A nanobody against a YdhG-like domain

The nanobody in this study covered the C-terminal helix of a YdhG-like domain-containing protein from a Bacteroidia bacterium, along with a neighbouring loop and the end of an earlier helix. This surface mixed lysines and glutamates with a nonpolar patch of alanines and leucines. All structures and outcomes described here came from computation, and none was measured in an experiment.

The target sequence was: MNEKITDYIKNAPPGHREILEVLRGLILETVEGVVEEYKWRRPVFVKGSEFAYLRDASKHVALGFYKGHLLEDQKGLLEGEGIEMRHIKFHKLEDIDREQLKKWIAAASLG

The starting nanobody was: QVQLQESGGGLVQAGGSLRLSCAASGTITDDYLVGWYRQAPGKEREFVAAIVGSEVIAYADSVKGRFTISRDNAKNTVYLQMNSLKPEDTAVYYCAVRDISSRRPRSETYWGQGTQVTVSS

Residues were numbered sequentially along each chain, without an antibody numbering scheme.

At the start, the binder's L33, V52, V56, A58 and I100 lay against the target's C-terminal helix, and framework residue F47 met the target's L110 just beyond it. In CDR2, I57 and Y59 made backbone hydrogen bonds with the target's E72 and L70. The binder's D30 and E55 formed salt bridges with the target's K103 and K75, respectively.

The first design combined L33R in CDR1 with I100V and P105T in CDR3. Predicted affinity fell sharply. The binder's L33 had rested on the target's A106 and L110, and I100 on K103 and A106, but the variant could not be placed reliably. A charge on that nonpolar patch and a shorter side chain beside it were both plausible causes. The starting sequence remained the best design so far.

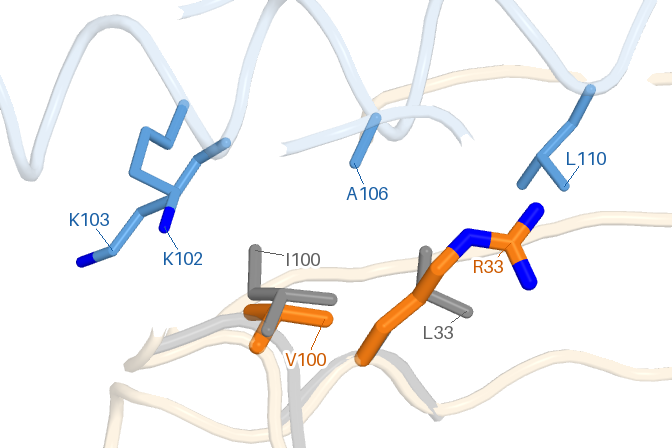
I100V and L33R are laid onto the earlier pose, with old side chains in gray, new ones in orange and the target's K102, K103, A106 and L110 in blue. Here and below, any dashes link polar atoms that lie close in one sampled model; only those that persist from model to model count as bonds in the text.

E55D and Y59W, both in CDR2, made a better predicted binder. The shorter D55 kept the salt bridge to the target's K75, added another to K103 and formed a hydrogen bond with Q100. W59 preserved the backbone bond to the target's L70, while the binder's I100 lost its backbone bond to K102. An acid held between two lysines offered the likeliest explanation, though the mutations were not tested separately. Both were carried forward in the new best design so far.

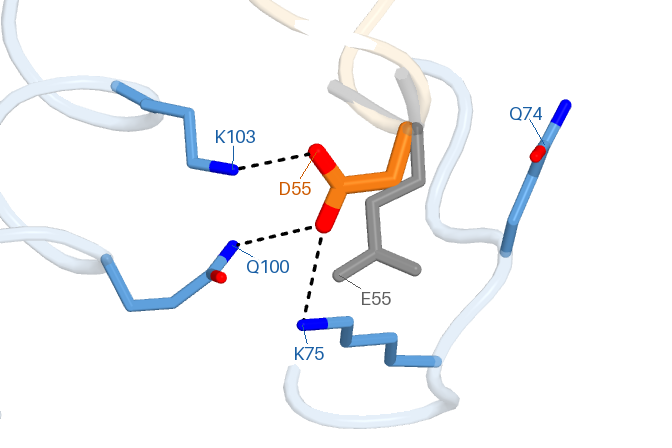
E55D is shown with the target's Q74, K75, Q100 and K103.

With A50R in CDR2 and S101E and S102I in CDR3, predicted affinity dropped steeply. The binder's A50 had only grazed the target's L110, S101 had bonded through its backbone to K102, and S102 had made little contact. No dependable pose emerged. Arginine may have been too large for the space beside the target's leucine, but the old contacts did not identify a cause.

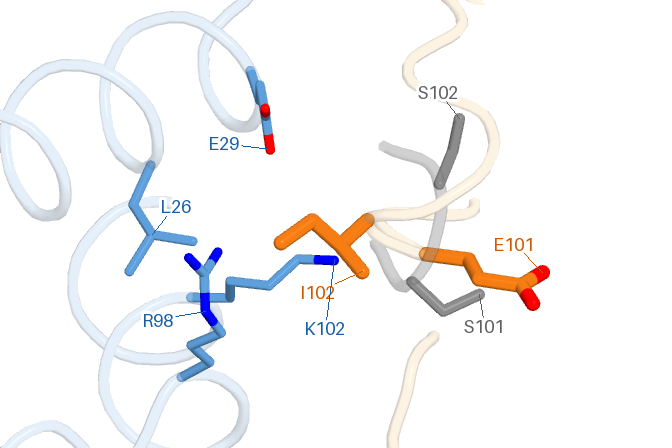
S102I and S101E are shown with the target's L26, E29, R98 and K102.

The design carrying W59V, I100D and S102E was a much poorer predicted binder. Its position on the target was uncertain. Aspartate replaced the binder's isoleucine against the target's K103 and A106, and glutamate arrived near the target's E29. Lost nonpolar contact and repulsion between acids could each have contributed, as could removal of the large ring at binder position 59.

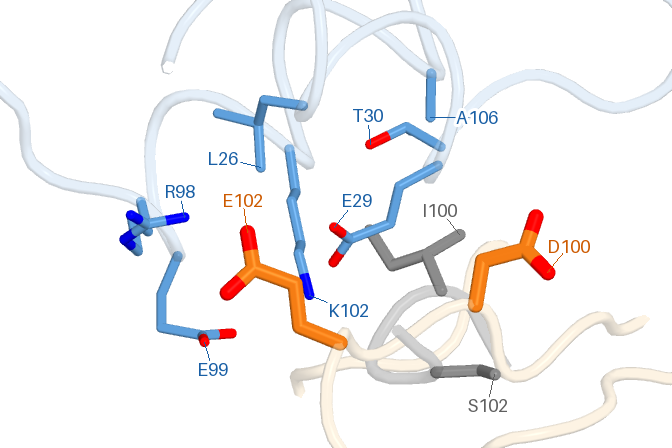
I100D and S102E are laid onto the earlier pose near the target's E29, K102 and A106.

I57T and S101H left predicted affinity essentially unchanged. The binder's T57 kept the backbone bond to the target's E72 but lost the packing that isoleucine had provided. H101 lay against the target's K102 and hydrogen-bonded to it and to E99, while the binder's P105 and R106 gained contacts with E32. Gains and losses may have cancelled, and neither mutation was kept.

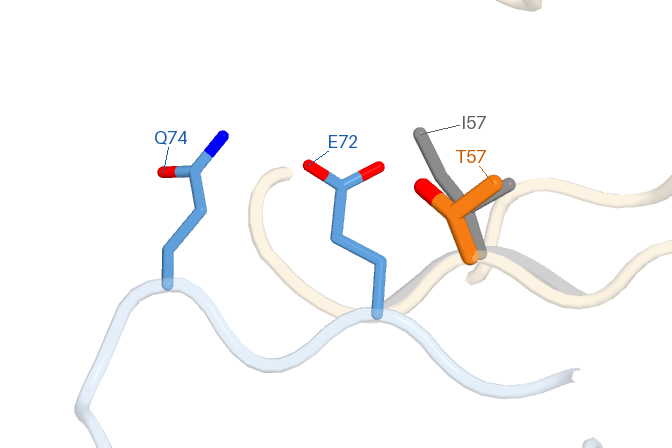
I57T is shown with the target's E72 and Q74.

Predicted affinity fell a long way with D31F in CDR1 and P105D in CDR3. The binder's D31 had sat near the like-charged E99 of the target, so removing it might have helped, yet no convincing complex was found. P105 had lain against the target's E29. An aspartate there would face another acid and also free a backbone that proline had restrained.

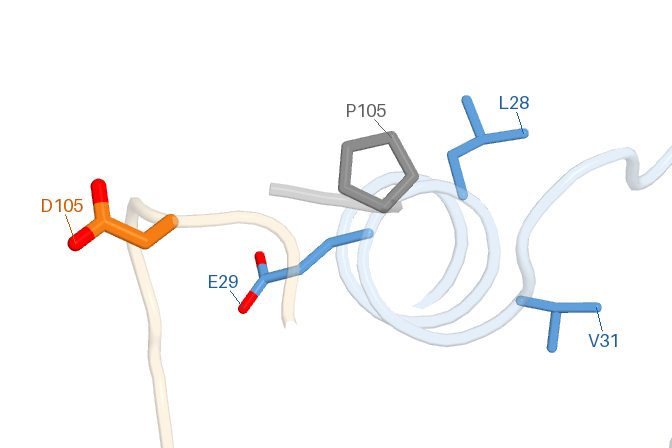
P105D is laid onto the earlier pose beside the target's L28, E29 and V31.

I57H, S102N and P105M together gave a poorer predicted binder. Histidine, like threonine before it, kept the backbone bond to the target's E72 without packing against that residue. Neither N102 nor M105 of the binder held a lasting contact. The decline may have reflected reduced contact in both CDR2 and CDR3.

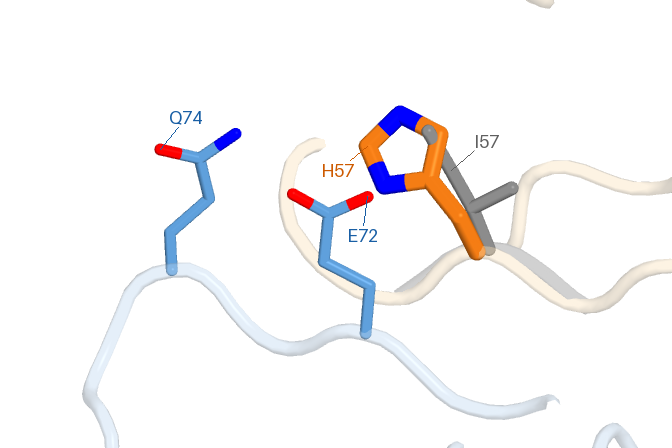
I57H is shown with the target's E72 and Q74.

When A58G was paired with P105H, predicted affinity fell heavily. Glycine removed the methyl group that had touched the target's A107, and histidine replaced the proline beside the target's E29. The resulting pose was unreliable. Both mutations allowed the backbone more freedom, which may have made the binding loops harder to hold in shape.

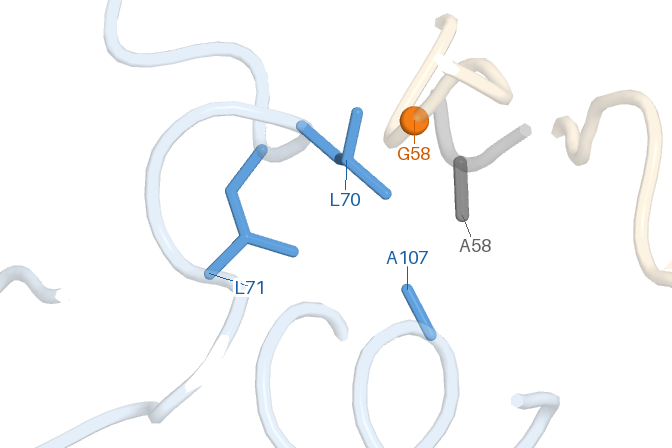
A58G is shown with the target's L70, L71 and A107.

V52D, P105D and R106K produced a far poorer predicted binder. In the best design so far, these binder positions had rested on the target's K103, E29 and E32, respectively, whereas the variant had no well-defined placement. An acid near K103 might seem attractive, but valine had probably been using the hydrocarbon part of that lysine. P105D, shared with an earlier design that lost its pose, was also a possible cause.

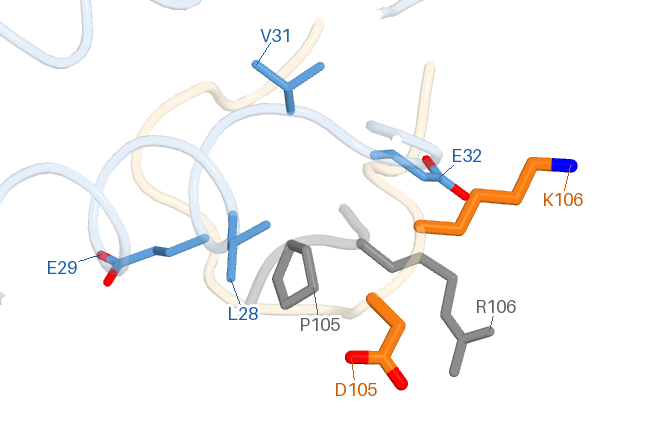
P105D and R106K are laid onto the earlier pose beside the target's L28, E29, V31 and E32.

Predicted affinity fell with D55T, W59Y and R103S. The binder's T55 only brushed the target's E72, Q74 and Q100, giving up both salt bridges and the hydrogen bond made by aspartate. Y59 retained its backbone bond, S103 stayed at the edge of the interface, and the binder's I100 regained its bond to the target's K102. Loss of the negative charge between the two lysines was the simplest interpretation.

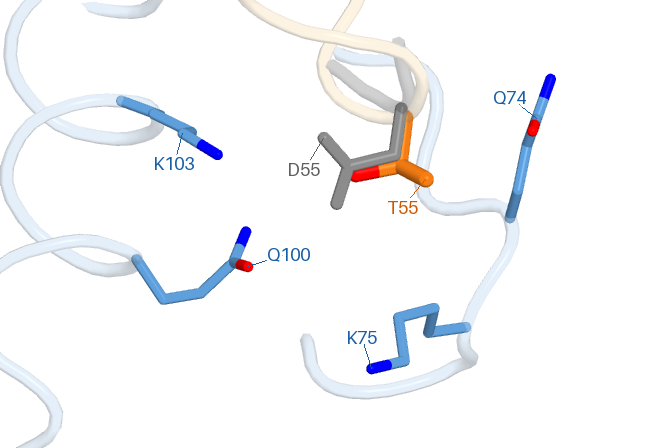
D55T is shown with the target's Q74, K75, Q100 and K103.

A58W with R98L in CDR3 was a markedly poorer predicted binder. Tryptophan reached the target's L70, L71, A107 and G111, while the binder's L98 made only glancing contact. The whole nanobody shifted, gaining some packing elsewhere but breaking the salt bridges from its D30 to the target's K103 and from D55 to K75. Its V56 also left K103. The rigid ring may have been accommodated only by displacing the binder, although R98L could have contributed.

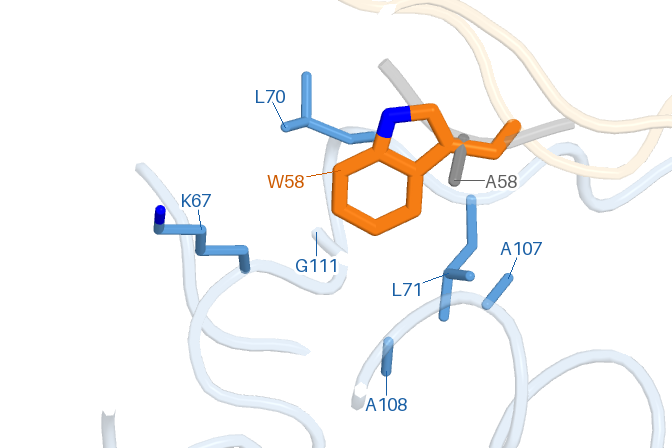
A58W is shown with the target's K67, L70, L71, A107, A108 and G111.

The combination of D55G, I100V and P105V brought a large fall in predicted affinity. It removed the acid that bridged the target's K75 and K103, shortened the side chain on A106 and replaced the proline beside E29. No trustworthy pose remained, and the effects of the three losses could not be separated.

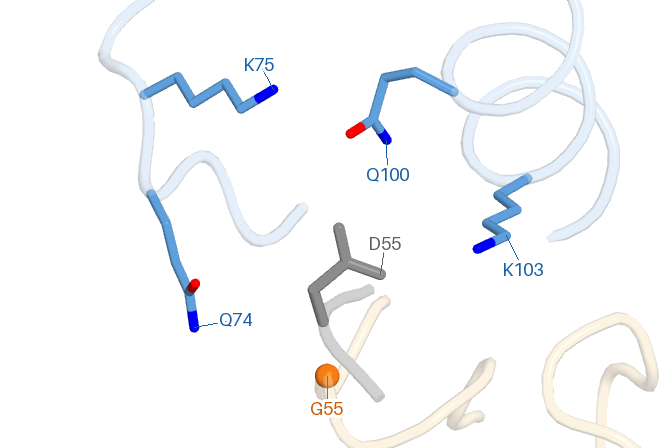
D55G is shown with the target's Q74, K75, Q100 and K103.

D30Y and I100R also made a much poorer predicted binder. Tyrosine could not replace the binder's salt bridge to the target's K103, and arginine brought a positive charge to the site beside the target's K102 and K103. The complex could not be modelled with confidence. Both mutations made the binder more positive opposite these lysines, which probably worked against it.

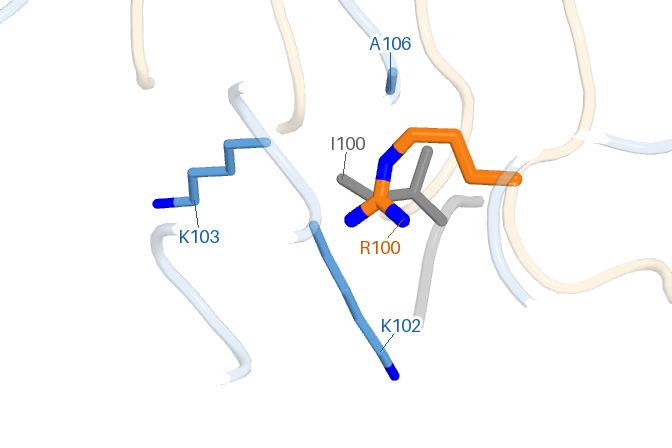
I100R is shown with the target's K102, K103 and A106.

With A58G, W59Y and R103S, predicted affinity declined. The binder's G58 lost the contact with the target's A107 and scarcely reached L70 and L71. Y59 kept its backbone bond and added packing on the target's E72, while the binder's S103 had no persistent partner. An unfilled space at position 58 was one explanation, but the other two mutations had also appeared together in an earlier, poorer predicted binder.

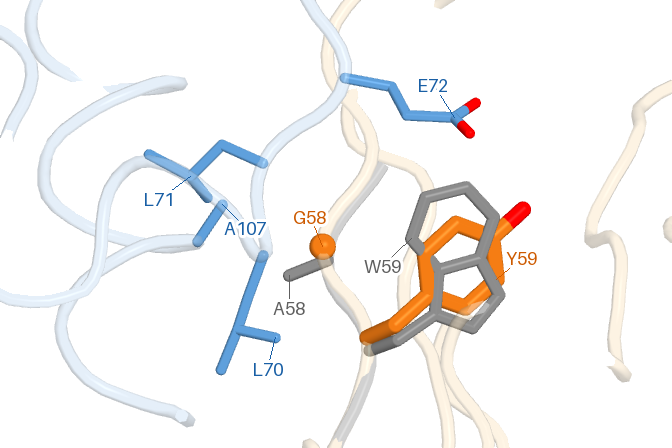
W59Y and A58G are shown with the target's L70, L71, E72 and A107.

Predicted affinity rose with A58R, S102G and S107K. The binder's R58 lay against the target's L70, L71, A107 and L110 and hydrogen-bonded to the backbone of A107, A108 and L110. Carbonyl groups at the C-terminal end of a helix lack their usual partners, and a flexible arginine can reach them while its hydrocarbon stem packs against leucines. In CDR3, K107 bonded to the backbone of the target's E29 at another helix end, while G102 made no lasting contact. The binder's V52 also gained packing on the target's A107. The two new basic residues probably explained the gain, and all three mutations entered the best design so far.

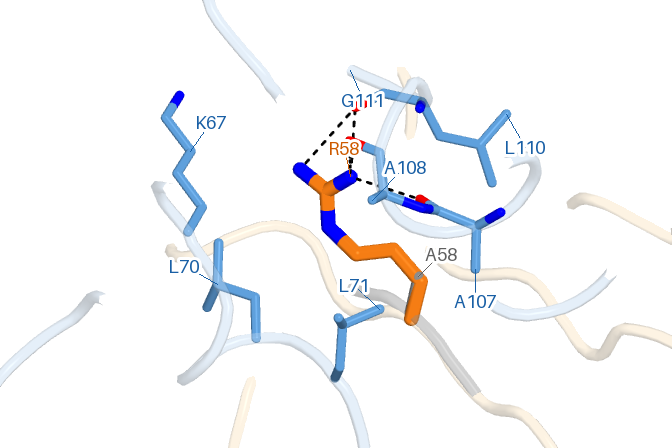
A58R is shown with the target's K67, L70, L71, A107, A108, L110 and G111.

R58A, W59Y and K107S, which restored three starting residues, gave a poorer predicted binder. The binder's A58 touched only the target's A107, S107 lost the bond to E29, and Y59 kept its backbone bond to L70. Packing of the binder's L33 on the target's A106, and of F47 on G111, also disappeared. Since G102 remained, the result supported the value of the three replaced residues as a group, without ranking them.

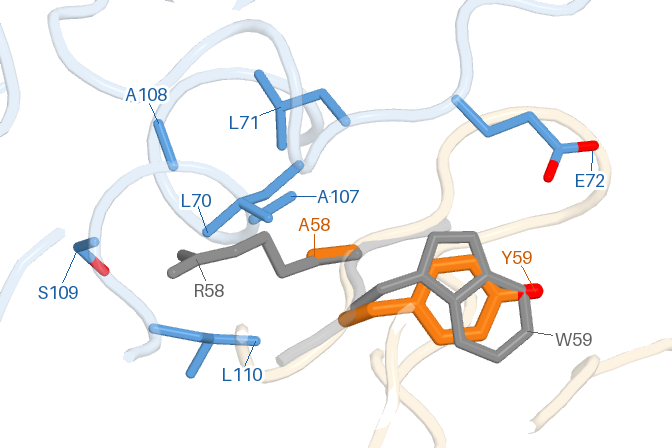
R58A and W59Y are shown with the target's L70, L71, E72, A107, A108, S109 and L110.

The best design overall carried E55D, A58R, Y59W, S102G and S107K. It was a far better predicted binder than the starting nanobody, although confidence in its modelled interface was only moderate.

Its sequence was: QVQLQESGGGLVQAGGSLRLSCAASGTITDDYLVGWYRQAPGKEREFVAAIVGSDVIRWADSVKGRFTISRDNAKNTVYLQMNSLKPEDTAVYYCAVRDISGRRPRKETYWGQGTQVTVSS

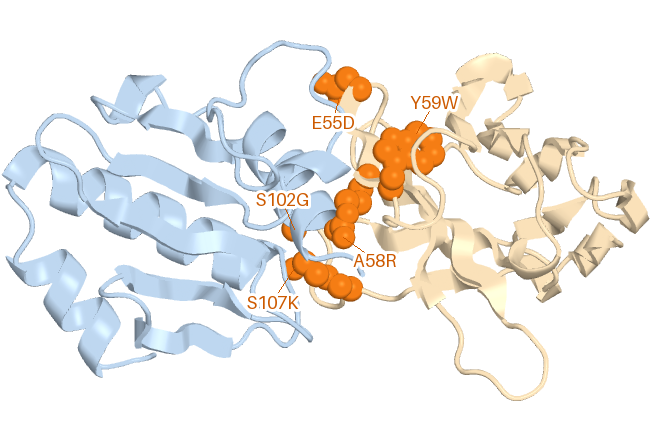
The final complex is shown with the target in pale blue, the binder in pale orange and the side chains that differ from the start as orange spheres.

Taken together, the predictions favored a binder that covered the target's C-terminal helix with nonpolar side chains at positions 33, 47, 52, 56 and 100, and met its K75 and K103 with aspartates at 30 and 55. They favored arginine at binder position 58 and lysine at 107, where each could bond to the backbone at a helix end. The binder's positions 57 and 59 held the target's E72 and L70 through backbone bonds that survived several substitutions, with isoleucine and tryptophan present in the best design. The predictions disfavored designs that put a charge at binder positions 33, 52 or 100, removed the acid at 30 or 55, placed glycine or tryptophan at 58, or replaced P105. Because every design changed several residues at once, each of these preferences remained an inference from mutations made together.